Mutational analysis of a minibinder against PyrR

The target was the bifunctional protein PyrR.

Target sequence: MSLPNPAELISQMAIRLKAHLEHRGISDPRYIGIRTGGVWVAQALLEALGSQSPLGTLDVSFYRDDFSQNGLHPQVRPSALPFEIEGQHLVLIDDVLMSGRTIRAAMNELFDYGRPASVTLVCLLDLDAAELPIRPNVVGATLTLAAHERVKLSGPSPLQLELQDLAL

Starting binder sequence: GEEERRRAEKARARAVIRQILKNFPRVHLVKVKIANTGGEERERWKRRKASLLEEIRGLLEELRELAKRHPEFMSYYEQLLGIYRQQ

All structures and outcomes below were computed, not measured, and real binding may differ.

Round 1 tested L21D/E72R. Binder Leu21, in helix 1, lay against target Phe62 and Pro78, while binder Glu72, in helix 3, had no stable contact. The variant ranked worse than the starting design, which remained the incumbent. Asp21 kept the same neighbors and Arg72 grazed target His73. A charge between nonpolar rings was probably costly, although neither mutation was tested alone.

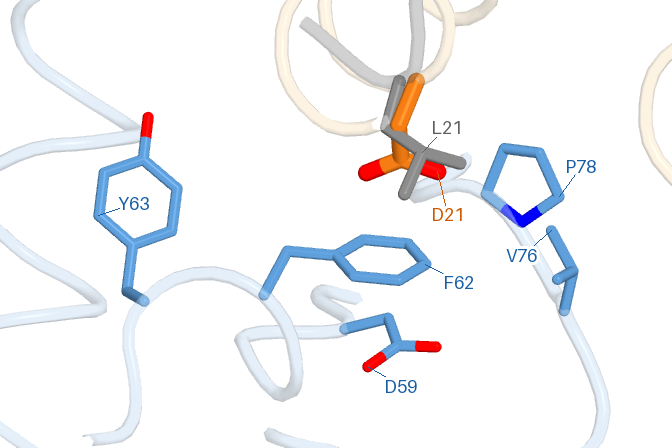
L21D near target Phe62 and Pro78, with the old side chain in gray, the new one in orange and target residues in blue. Only one of the repeated predictions is pictured each time, with dashes for its possible hydrogen bonds; the text goes by what most predictions agree on, which may be fewer bonds.

Round 2 introduced R14G/L29G in helix 1, where Arg14 touched target Phe67 and Ser68, and Leu29 touched target Leu81 and Tyr113. The pair came out far behind in the prediction. The binder could not be placed reliably, perhaps because the glycines both removed contact surface and loosened the helix.

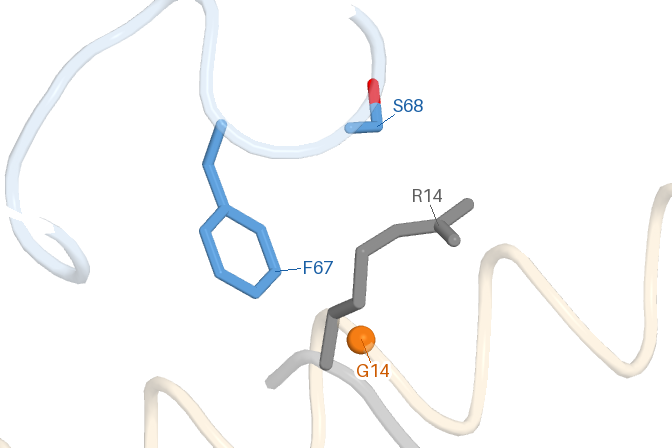
R14G beside target Phe67 and Ser68.

In round 3, H28Y replaced a helix 1 histidine that met target Ala80, Leu81 and Pro82 and hydrogen-bonded to the Leu81 backbone. The variant was predicted to bind much more tightly and became the incumbent. Tyr28 touched the same residues without the hydrogen bond, and binder Leu29 gained target Pro82, Phe83 and Glu84, although binder Arg18 and Lys22 lost some aromatic contacts. The larger ring presumably covered this nonpolar loop better.

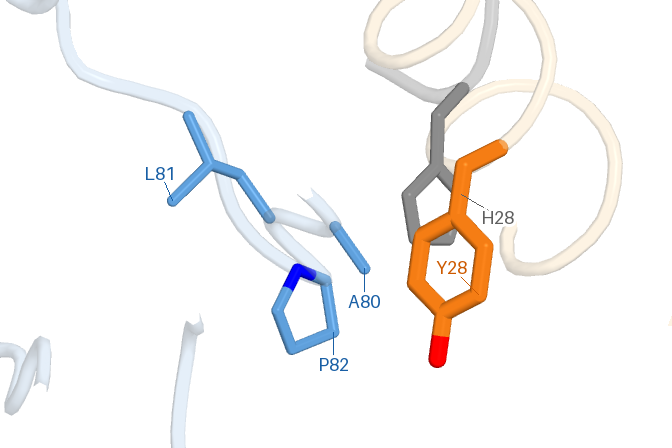
H28Y with target Ala80, Leu81 and Pro82.

Round 4 examined L80K, at a helix 3 leucine resting on target Val76. The calculation strongly disfavored it. No dependable binding arrangement emerged, suggesting that a charged amine was poorly tolerated against the valine.

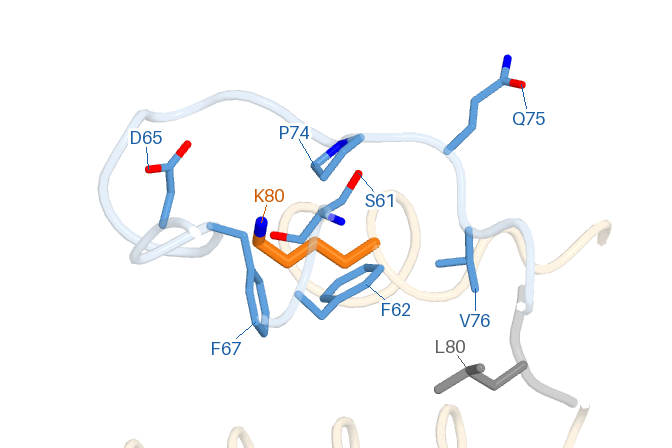
L80K laid onto the incumbent's pose, near target Phe62 and Val76.

Round 5 made P25A in helix 1, where the proline contacted target Ser79 and Tyr113. This variant came out ahead of the incumbent in the prediction and replaced it. Ala25 retained both partners, and binder Arg18 regained target Phe62. Alanine may have allowed a more regular helix while remaining small enough for the site.

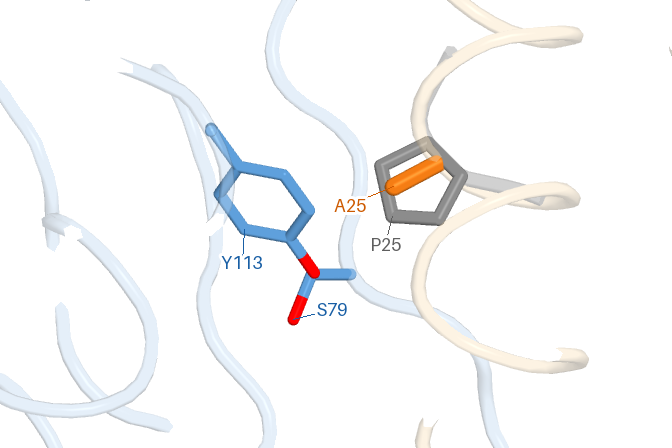
P25A with target Ser79 and Tyr113.

In round 6, L29V shortened the binder leucine that now lay along target Pro82, Phe83 and Glu84. It ranked far worse than the incumbent. Val29 only brushed target Leu81, Phe83 and Glu84, and binder Ala25 lost target Ser79. Valine probably lacked the reach to fill this site.

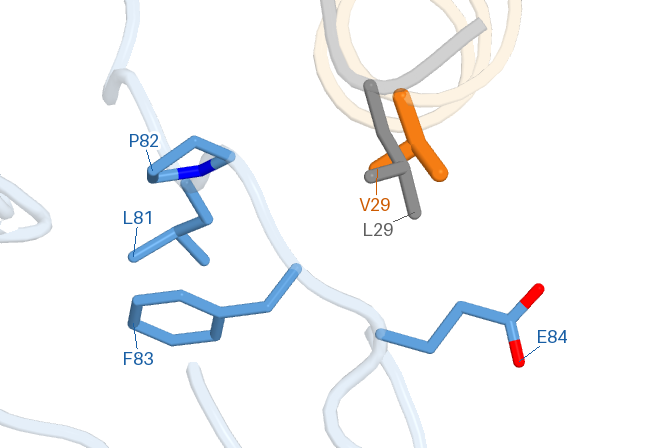
L29V beside target Leu81 through Glu84.

Round 7 tested E72D, at the helix 3 glutamate with no lasting target contact. The ranking was essentially unchanged, and the incumbent was kept. Asp72 likewise found no partner, consistent with a peripheral position. Binder Gln79 lost its hydrogen bond to the backbone of target Pro74 at no evident cost.

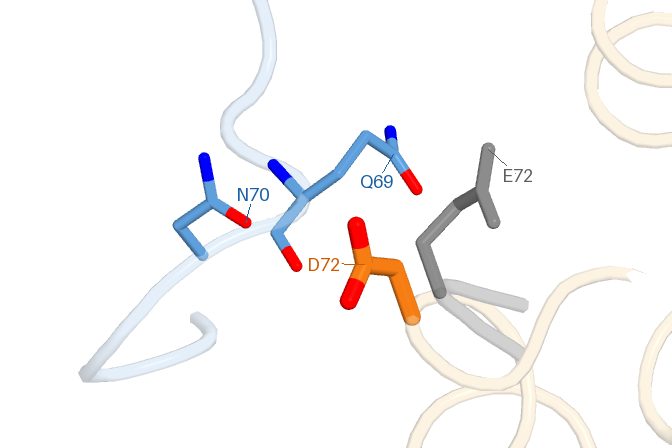
E72D with target Gln69 and Asn70.

Round 8 combined R18P/N36E in helix 1. Arg18 then touched target Phe62 and Tyr63, whereas Asn36 made no persistent contact. The pair was superior by the score, and both mutations were carried forward. Pro18 only skimmed target Phe62 and Glu36 remained unengaged, but binder Lys22 gained a salt bridge to target Asp112. That bridge may have contributed, though neither mutation could be credited individually.

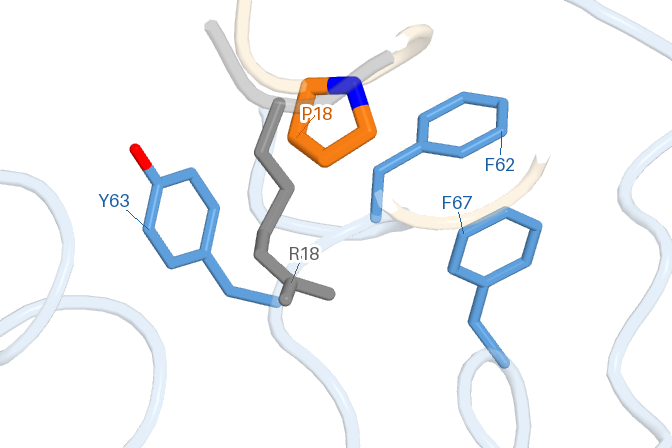
R18P near target Phe62, Tyr63 and Phe67.

In round 9, F24I replaced a helix 1 phenylalanine that sat against target Pro78. The variant was predicted to bind much more weakly than the incumbent. Ile24 still touched that proline, but binder Tyr28 lost target Leu81 and Pro82, and binder Leu29 also lost Pro82. New contacts, including a salt bridge from binder Lys33 to target Glu84, did not compensate. The aromatic ring may have kept the helix aligned with the target loop.

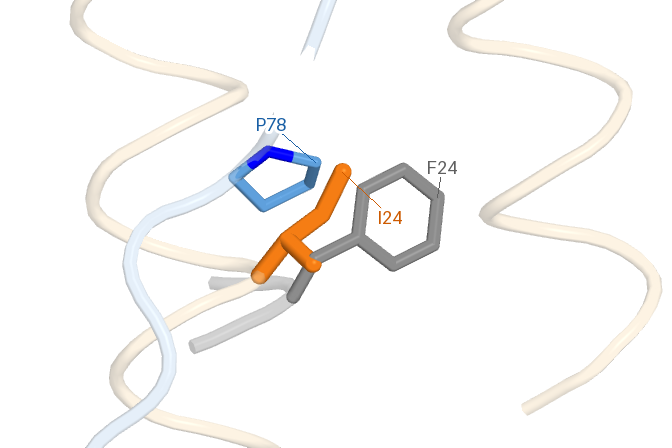
F24I beside target Pro78.

Round 10 tested L21F, at the binder leucine now nestled among target Phe62, Val76 and Pro78. It was inferior to the incumbent by the score. Phe21 kept those partners and added target Arg77, and further contacts appeared nearby. The contacts did not explain the result, although the ring may have been too bulky.

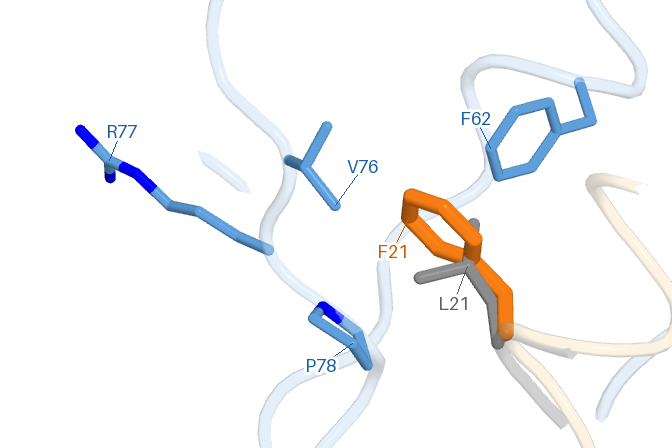
L21F with target Phe62, Val76, Arg77 and Pro78.

Round 11 introduced L80W, at the binder leucine adjoining target Val76. The variant came out far behind in the prediction. Trp80 reached target Phe62 and Val76 and hydrogen-bonded to the Val76 backbone, but binder Tyr76 lost its packing against Phe62, as did binder Gln79 against Val76. The large indole apparently made its contacts at its neighbors' expense.

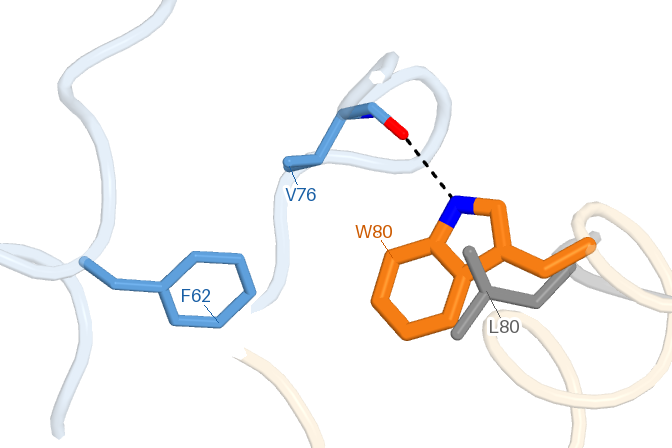
L80W with target Phe62 and Val76.

In round 12, K22I replaced the helix 1 lysine that lay against target Tyr63, Asp112 and Tyr113 and formed the salt bridge with Asp112. This mutation was heavily disfavored by the calculation. The binder adopted a different pose, in which Ile22 had no stable partner. Lysine's charge and long stem probably helped to locate the helix.

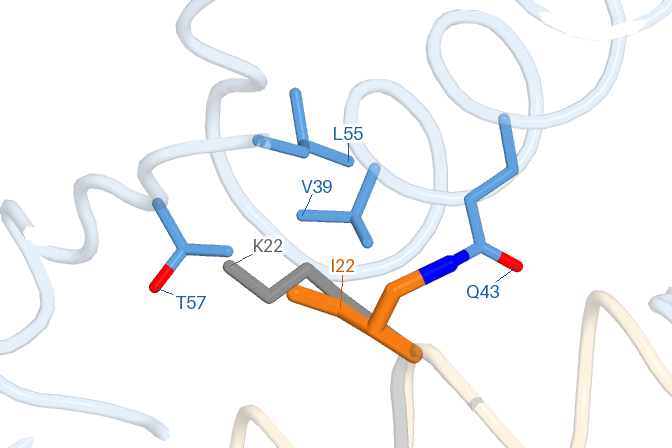
K22I with the incumbent laid onto the variant's pose, showing target Val39, Gln43, Leu55 and Thr57.

Round 13 examined Y28E, at the binder tyrosine covering target Ala80, Leu81 and Pro82. It ranked far worse than the incumbent. Glu28 held no lasting contact, binder Leu29 lost target Pro82 and Phe83, and binder Arg26 lost its hydrogen bond to the backbone of target Asp112. A carboxylate was presumably a poor substitute for a ring on this nonpolar surface.

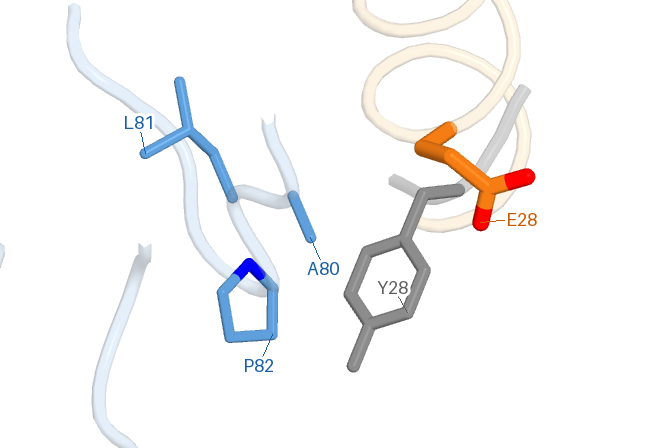
Y28E with target Ala80, Leu81 and Pro82.

Round 14 applied L29V to the current incumbent, whose Leu29 still met target Pro82, Phe83 and Glu84. Much weaker binding was predicted. As in round 6, Val29 only grazed target Leu81, Phe83 and Glu84, again suggesting a need for the longer side chain.

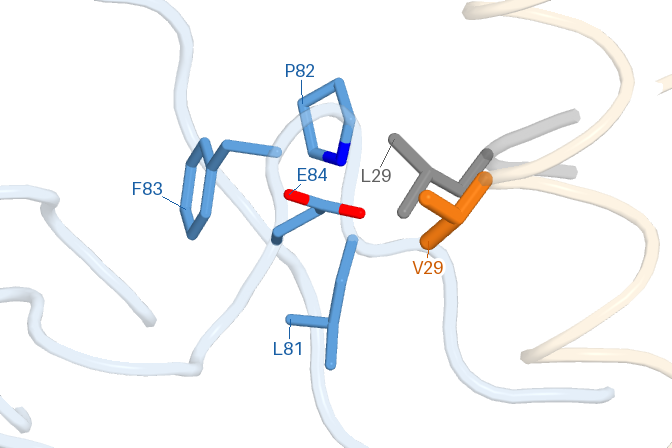
L29V near target Leu81, Pro82, Phe83 and Glu84.

In round 15, L29Q replaced the same binder leucine alongside target Pro82, Phe83 and Glu84. By the score, the variant was greatly inferior to the incumbent. Gln29 instead touched target Leu81 and hydrogen-bonded to the Phe83 backbone. Together with the valine results, this implied that both length and nonpolar character mattered.

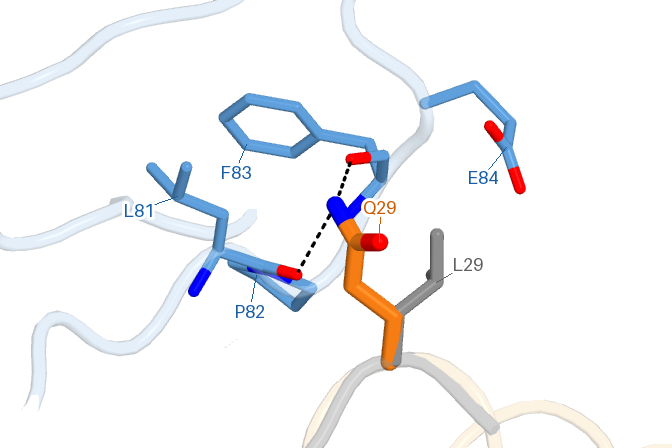
L29Q beside target Leu81 through Glu84.

Round 16 tested R14W/L29V. Binder Arg14 touched target Phe67, and binder Leu29 touched target Pro82, Phe83 and Glu84. The calculation strongly disfavored the pair, and the incumbent stood. Trp14 contacted target Phe62 and Phe67, while Val29 kept target Phe83 and Glu84 but not Pro82. Because L29V alone had carried a large penalty, the effect of the tryptophan remained unresolved.

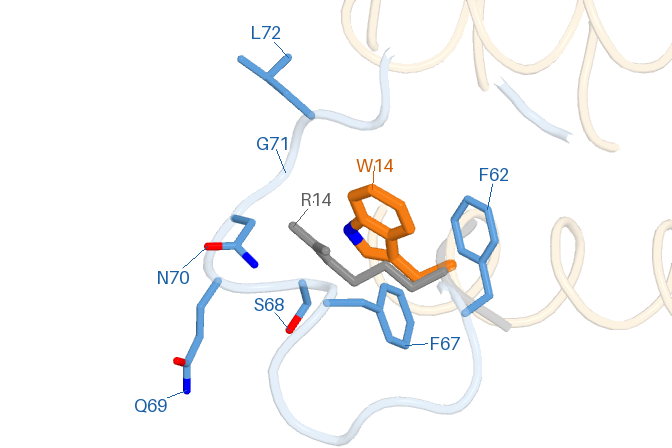
R14W near target Phe62, Phe67 and Ser68.

The best design overall carried R18P/P25A/H28Y/N36E. It ranked far better than the starting design, and its interface was predicted with confidence.

Final binder sequence: GEEERRRAEKARARAVIPQILKNFARVYLVKVKIAETGGEERERWKRRKASLLEEIRGLLEELRELAKRHPEFMSYYEQLLGIYRQQ

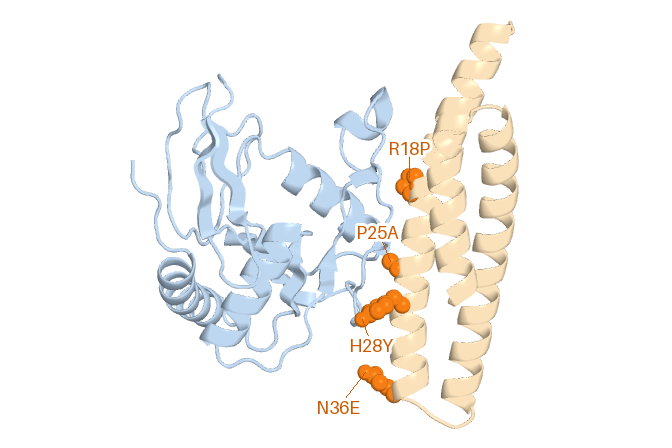
The final complex, with the target in pale blue, the binder in pale orange and side chains that differ from the start as orange spheres.

Taken together, the predictions favored a binder that laid well-fitted, largely nonpolar side chains along target Phe62 and the target loop from Val76 to Glu84. On binder helix 1, this meant tyrosine at 28, phenylalanine at 24, leucines at 21 and 29, and alanine over proline at 25, with Lys22 pairing with target Asp112. On binder helix 3, Leu80 was preferred against target Val76, while binder Tyr76 and Gln79, which were never varied, hydrogen-bonded to the target backbone. Binder Pro18 and Glu36 were supported only as a pair, and position 72 accepted either acidic residue.

The predictions argued against placing charges on the binder's nonpolar face, as at 28, 80 and probably 21, and against enlarging the leucines at 21 or 80 to aromatic rings. They also disfavored a shorter or polar side chain at 29, and isoleucine in place of the lysine at 22 or the ring at 24.